User: The target is a DUF306 domain-containing protein from Leucobacter.

Target sequence: MNRSLRVLALSAALTGLLAFSACSSGDASVVGAWGAPDTRGEPSLVFEQDGSYSGNDGCNNVGGRWSEDGDSIDLGNMHSTLMYCEGVDTWLGLARSAELSGDTLTLLDEDGGEIGTLQRADG

Starting minibinder: DEFRKKVLEYLDKVLEYFKKNPEKVNEEYPFSGIAALQEIIEDDPKLVVRILEVRIEMMEIALKNTEKEEAKKFYERIIKMLKKRLERYKKKLQ

A model of the two together, with the target as the first chain:
Amino acid sequence: MNRSLRVLALSAALTGLLAFSACSSGDASVVGAWGAPDTRGEPSLVFEQDGSYSGNDGCNNVGGRWSEDGDSIDLGNMHSTLMYCEGVDTWLGLARSAELSGDTLTLLDEDGGEIGTLQRADG
Amino acid sequence: DEFRKKVLEYLDKVLEYFKKNPEKVNEEYPFSGIAALQEIIEDDPKLVVRILEVRIEMMEIALKNTEKEEAKKFYERIIKMLKKRLERYKKKLQ
């Protein structure tokens, strides 16, 4: 009797914990807004479900098409207006791919080196 | 075929203009429409290669025509990135 009740209680608790774990942030979509799209001089990206993205590197309009490549996001051949802006670090314009982890998007260059991060924007 | 010819002619005109007016690259090239054009022609790998070549040359012209150290670092970073992308793209095309 007592062992059966303890097993049921542990099973219910584990089921509850697994249910919370089944809603893990690792399944989050890249679709949506990242960074600070309404703040001049700050980088941002918006990913669309149709496979397009657009944004600003703090100075330049950027955009292209995205796809999933294994565990990463392939940004393709990002287009940019390539303007120099004094005092603005336009690192986003160097991006080739990204890695999604919860509410943090990590941008990588052509060599796979981390160049910066963007936080998921409130929608 | 006619669309490709028009794109190549435009790219040549842009390049010719800025070779003759190198001091204007920093102010005018960003508004040439080449960034938007790249999105339209993404299905044509020969045109993509040509656009990357033109963009590299524009950044090299801008690099030579600035005395600002921060600007030089910007152009150098962009040129390095574009050259790597061009080489990888060319390898895919054989």

Every structure and binding outcome here is a computational prediction, not an assay result.

The binder's Ala35 rests on target Thr81, and its Glu70 hydrogen-bonds to target Tyr84 and Gly87. Does Ala35 to Gly with Glu70 to Arg improve binding, or is it a liability?

Model: It's a predicted liability, so the starting design remains the reference. Gly35 only grazes target His79, Arg70 loses the hydrogen bonds, and binder Lys68 loses its salt bridge to target Glu86. Glycine also tends to destabilize helices, so either mutation could be responsible.

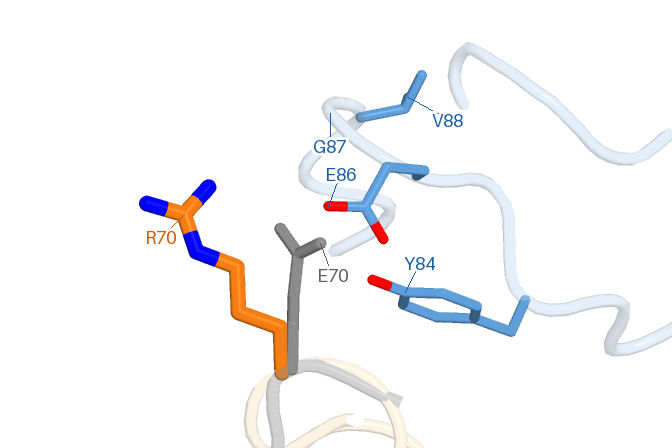
Glu70 to Arg near target Tyr84, Glu86 and Gly87, with the old side chain gray, the new one orange and target residues blue. The close-ups each come from a single predicted structure, whose polar contacts are dashed; the text follows the consensus of the predictions, so the two can differ.

User: Binder Lys84 lies against target Glu110 and forms a salt bridge with Asp111. If we swap in Lys84 to His, does the binder hold on any differently?

Model: Not really; the predicted hold is about the same. Histidine hydrogen-bonds to Asp111 while binder Lys80 picks up the salt bridge, which may compensate.

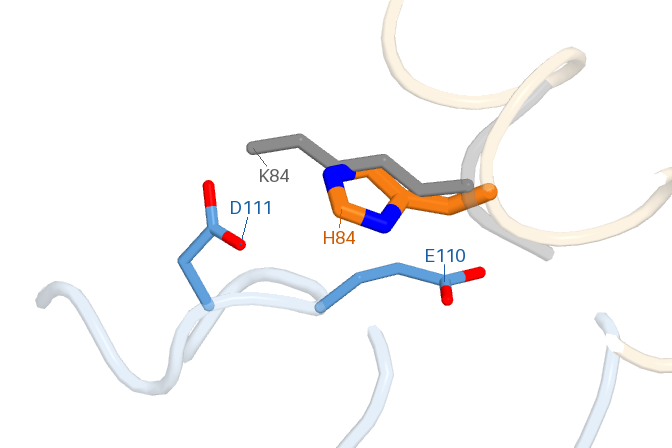
Lys84 to His beside target Glu110 and Asp111.

User: Binder Arg55 hydrogen-bonds to target Ser80's backbone, and Phe74 covers target Leu82, Met83 and Tyr84. Does Arg55 to Tyr with Phe74 to His improve complementarity?

Model: No, predicted binding is essentially unchanged. Tyr55 keeps the hydrogen bond, while His74 still meets Met83 and Tyr84 and bonds to Leu82's backbone. Another flat ring apparently serves here.

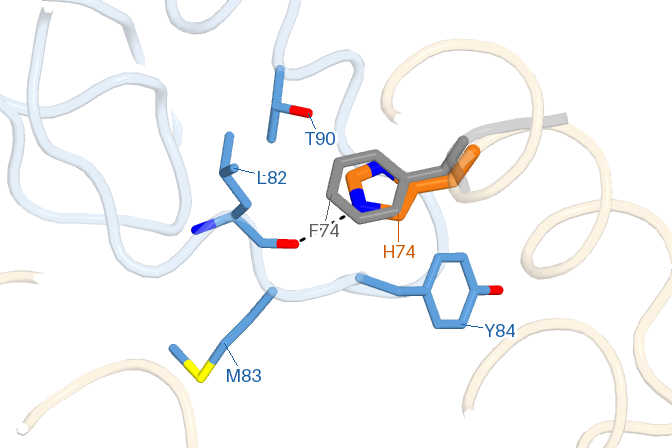
Phe74 to His against target Leu82, Met83 and Tyr84.

User: Binder Glu39 hydrogen-bonds to target His79, and Glu70 to target Tyr84 and Gly87. Would you expect Glu39 to Tyr with Glu70 to Asn to loosen the hold?

Model: No, the modelled hold is much the same. Tyr39 lies against target Gly64 and His79, and Asn70 against Tyr84. The glutamates' hydrogen bonds seem dispensable, unless the new packing offsets their loss.

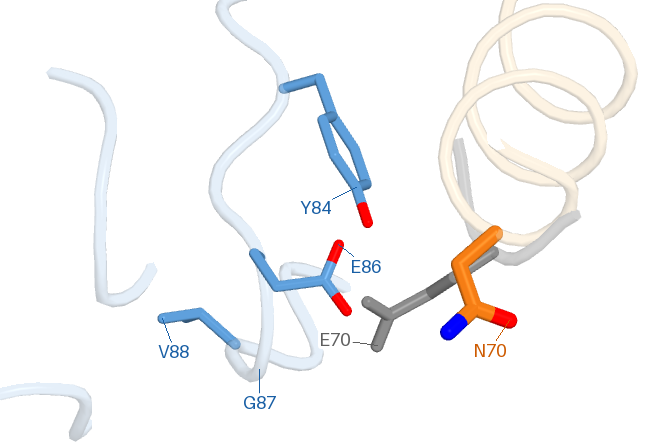
Glu70 to Asn near target Tyr84, Glu86 and Gly87.

User: Binder Arg85 and Arg88 both form salt bridges with target Glu110, and Arg85 also bonds to target Asn77 and Met78. Is Arg85 to Lys with Arg88 to Val a help or a liability?

Model: Neither; it's predicted to be neutral. Val88 makes no lasting contact, but Lys85 retains the links to Asn77 and Glu110, suggesting that a positive charge at 85 can suffice.

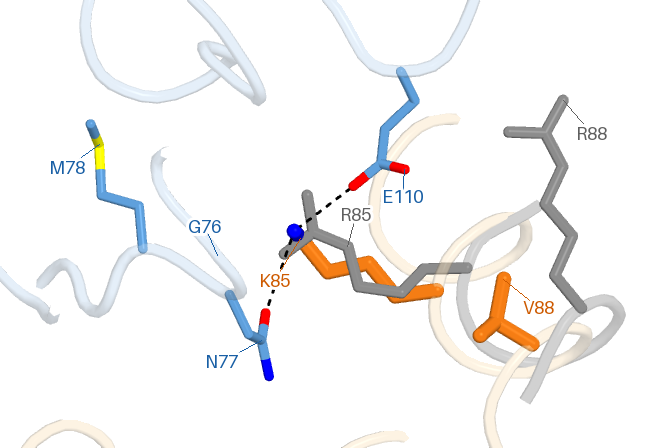
Arg85 to Lys and Arg88 to Val near target Asn77 and Glu110, with the old binder overlaid on the new pose.

User: Binder Phe74 covers target Leu82 through Tyr84, and Arg77 pairs with target Asp89. With Phe74 to Tyr and Arg77 to Gln, does the binder hold on differently?

Model: Not appreciably, in the predictions. Tyr74 preserves the ring's packing and adds a hydrogen bond to target Met83's backbone. Gln77 trades the salt bridge for contact with target Leu94, so that charge pair looks nonessential.

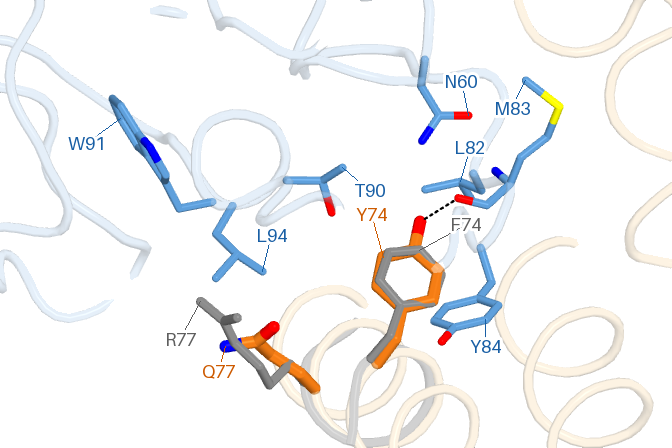
Phe74 to Tyr and Arg77 to Gln near target Leu82, Met83, Tyr84 and Leu94.

User: Binder Met81 sits against target Leu94. Does Met81 to Lys improve complementarity?

Model: No, predicted binding worsens sharply. Lysine still reaches Leu94, but probably pays to bring its charge against a hydrophobic side chain. Binder Ala35 and Gln38 also lose their target contacts.

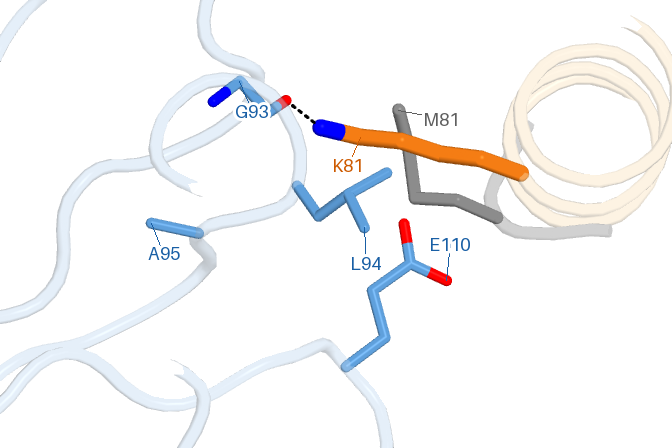
Met81 to Lys near target Gly93, Leu94 and Glu110.

User: Binder Ala35 touches target Thr81, while Arg85 links target Asn77, Met78 and Glu110. Would Ala35 to Gln with Arg85 to Asn loosen the hold?

Model: Yes, it's predicted to loosen. Gln35 gains contacts along target His79 to Thr81, and Asn85 bonds to target Asn77 and Arg96 but leaves Glu110. Losing that salt bridge may be the cost, though Gln35 could contribute.

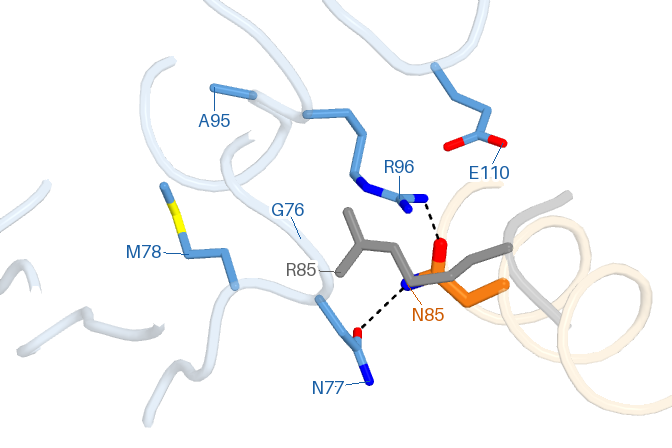
Arg85 to Asn near target Asn77, Arg96 and Glu110.

User: Binder Lys84 pairs with target Asp111. Does Lys84 to Tyr improve binding, or is it a liability?

Model: Neither; the computed result is neutral. The tyrosine hydrogen-bonds to Asp111, as histidine does, so a polar partner seems enough there.

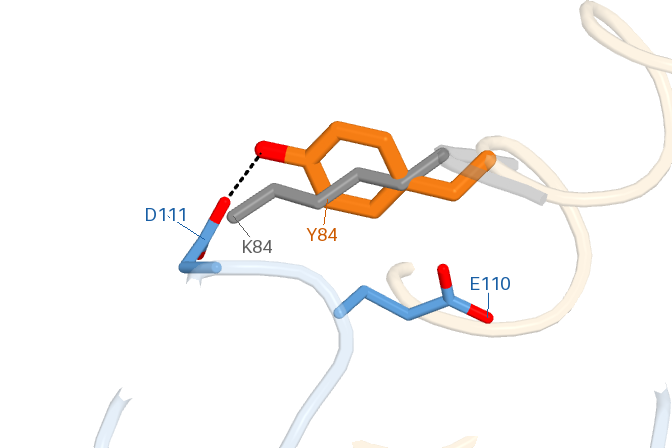
Lys84 to Tyr beside target Glu110 and Asp111.

User: Binder Ile78 nestles against target Leu82. Does Ile78 to Leu change the hold?

Model: Not really; it's modelled as about the same. Leucine keeps that contact, probably because it is similarly sized and equally nonpolar.

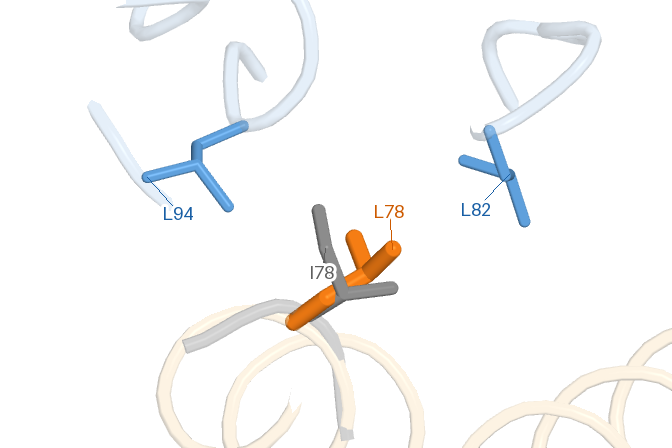
Ile78 to Leu near target Leu82 and Leu94.

User: Binder Arg85 and Arg88 share target Glu110. Does Arg85 to Lys with Arg88 to Lys improve complementarity?

Model: No, predicted binding barely moves. Both lysines keep salt bridges to Glu110, though they also approach the target's positive Arg96. Conserving charge apparently matters more than arginine's shape.

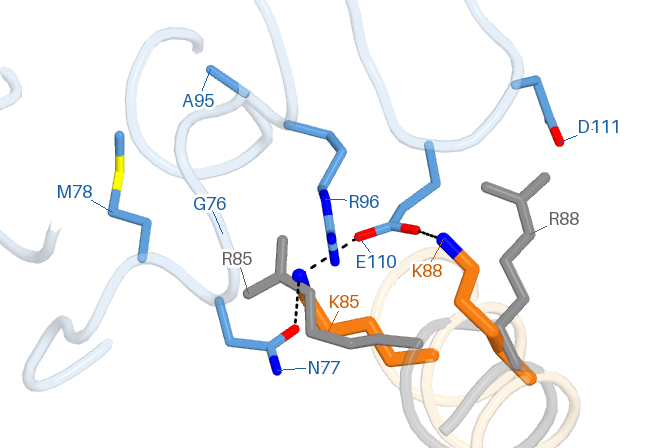
Arg85 to Lys and Arg88 to Lys near target Asn77, Arg96 and Glu110.

User: Binder Phe31, in the second helix, has no consistent target contact. Would you expect Phe31 to Leu to loosen the hold?

Model: No, it tightens the predicted hold, and this variant becomes the reference. Leu31 takes over from binder Pro30 against target Thr81 and Met83. Binder Glu28 also reaches Met83, and Arg55 bonds to Thr81's backbone. The smaller side chain may let this region settle more snugly.

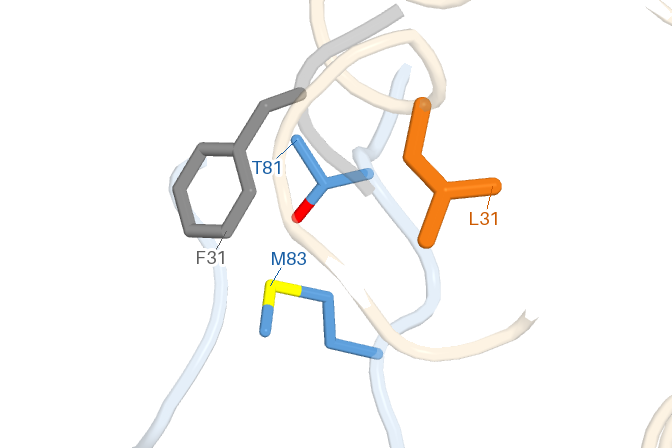
Phe31 to Leu beside target Thr81 and Met83, with the old binder overlaid on the new pose.

User: In this reference, binder Met59 brushes target Leu82, and Glu70 bonds to target Tyr84 and Gly87. Is Met59 to Ala with Glu70 to Val a help or a liability?

Model: A liability, by prediction. Ala59 loses touch, Val70 merely rests on Tyr84, and binder Asn26 releases that tyrosine. Since Asn70 is tolerated without those hydrogen bonds, the cause may be lost methionine packing or valine's poor fit in a helix.

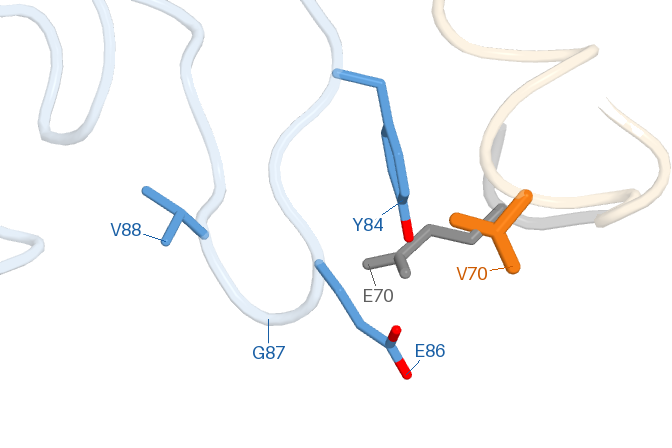
Glu70 to Val near target Tyr84, Glu86 and Gly87.

User: Binder Arg55 bonds to the target backbone at Ser80 and Thr81, and Arg85 engages target Asn77 and Glu110. With Arg55 to Tyr and Arg85 to Tyr, does the binder hold on differently?

Model: Yes, its predicted hold weakens. Tyr55 keeps the Ser80 bond but not the Thr81 bond. Tyr85 spreads over target Gly76, Asn77, Arg96 and Glu110 without a salt bridge. This again hints that 85 needs its charge, though neither mutation is isolated.

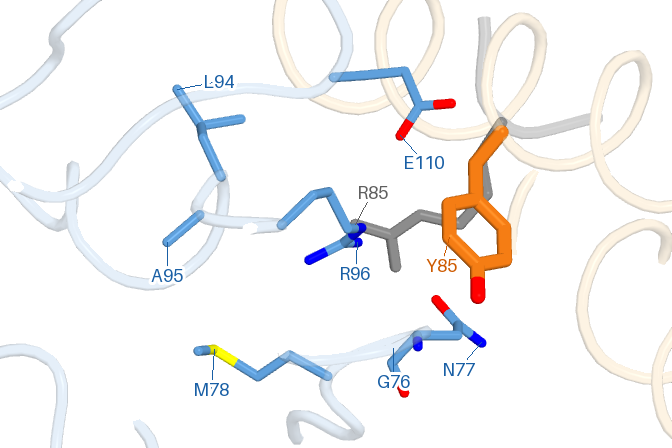
Arg85 to Tyr near target Gly76, Asn77, Arg96 and Glu110.

User: Binder Arg55 and Phe74 both touch target Leu82, with Arg55 also bonding to the nearby backbone. Does Arg55 to Ala with Phe74 to Tyr improve complementarity?

Model: No, modelled binding worsens. Tyr74 keeps its packing and bonds to the backbone of target Leu82 and Met83, but Ala55 loses the hydrogen bonds and scarcely reaches Leu82. Tyr74 is tolerated in an earlier variant, making alanine the likelier cause.

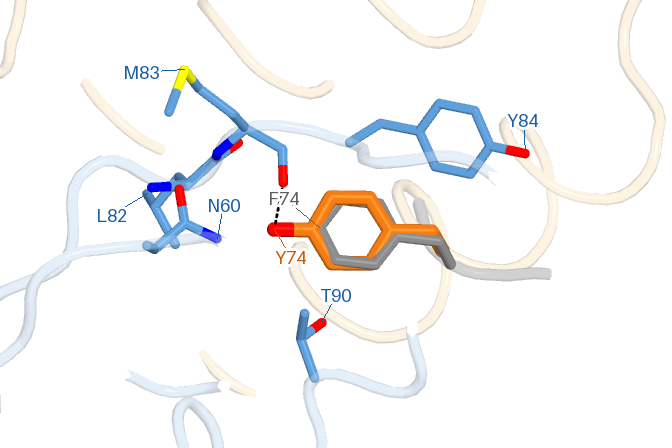
Phe74 to Tyr against target Leu82, Met83 and Tyr84.

User: Binder Ala71 sits against target Tyr84, while Arg77 contacts target Asp89 and Leu94. Would Ala71 to Tyr with Arg77 to Tyr loosen the hold?

Model: Yes, the predicted hold is far looser. Tyr71 meets target Tyr84 and Glu86, and Tyr77 stays on Leu94 while exchanging Asp89 for a hydrogen bond to target Asp109. Gln77 manages without the salt bridge, so crowding by one or both rings is a more plausible explanation.

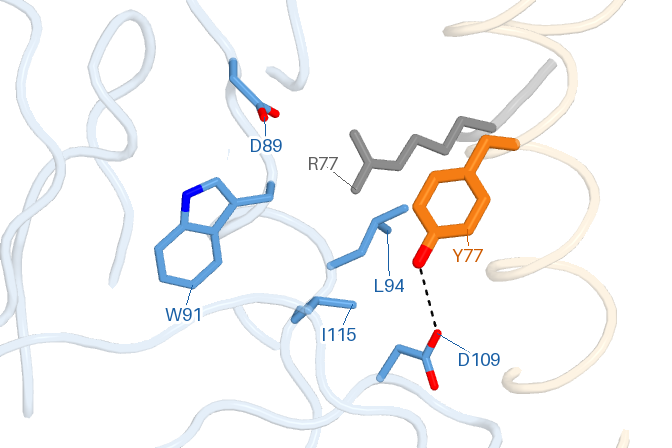
Arg77 to Tyr near target Asp89, Leu94 and Asp109.

User: Binder Ile40 and Ile51, in the second and third helices, make no lasting target contact. Does Ile40 to Lys with Ile51 to Leu improve binding, or is it a liability?

Model: It improves predicted binding, and the variant becomes the reference. Neither new residue engages the target, although binder Arg85 gains a hydrogen bond to target Met78, and binder Tyr89 to target Asn77. The contacts don't clearly explain the gain; either mutation might act through the binder's own fold.

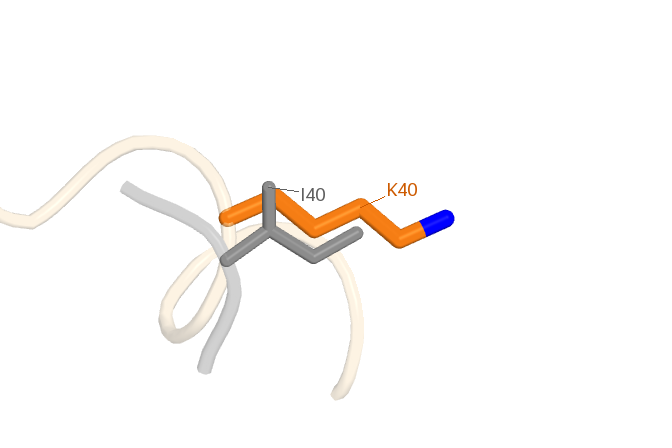
Ile40 to Lys, with no target residue close enough to draw.

User: Binder Met81 still rests on target Leu94. If we swap Met81 to Lys into this reference, does it hold on differently?

Model: Yes, the predicted hold weakens. Lysine touches Leu94 and bonds to target Gly93's backbone, but binder Arg77 loses its salt bridge to target Asp89. Again, charge seems ill suited to this hydrophobic spot.

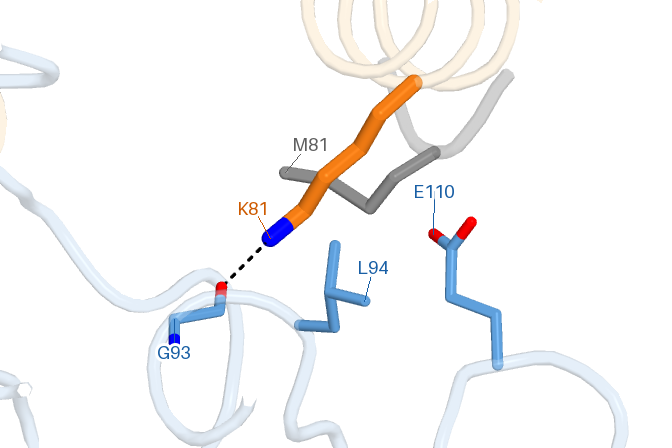
Met81 to Lys near target Gly93, Leu94 and Glu110.

User: Which design is best overall, and what does this target want from a binder?

Model: The best carries Phe31 to Leu, Ile40 to Lys and Ile51 to Leu. It is predicted to bind far better than the start, with a confidently modelled interface.

Final sequence: DEFRKKVLEYLDKVLEYFKKNPEKVNEEYPLSGIAALQEKIEDDPKLVVRLLEVRIEMMEIALKNTEKEEAKKFYERIIKMLKKRLERYKKKLQ

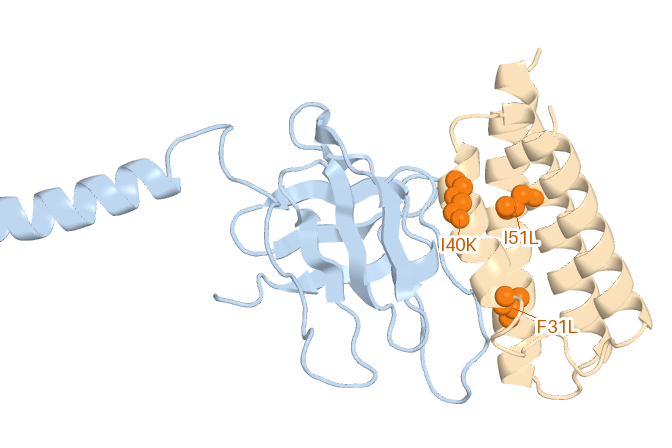
The final complex, with the target pale blue, the binder pale orange and the side chains that differ from the start as orange spheres.

The predictions favor covering the target's Leu82 to Tyr84 loop with leucine at binder position 31, a ring at 74, and isoleucine or leucine at 78. Methionine at 81 suits target Leu94. Around this core, they favor a long hydrogen-bond donor at 55 for the target's Ser80 backbone and a positive charge at 85 for target Glu110. Binder positions 84 and 88 are more forgiving. Lysine at 40 and leucine at 51 are favored as a pair, away from the interface.

The clearest thing to avoid is lysine at 81. Evidence from paired mutations also argues against tyrosines at 71 and 77 together, stripping 55 down to alanine, neutralizing 85, or replacing the alanine at 35 with glycine or glutamine.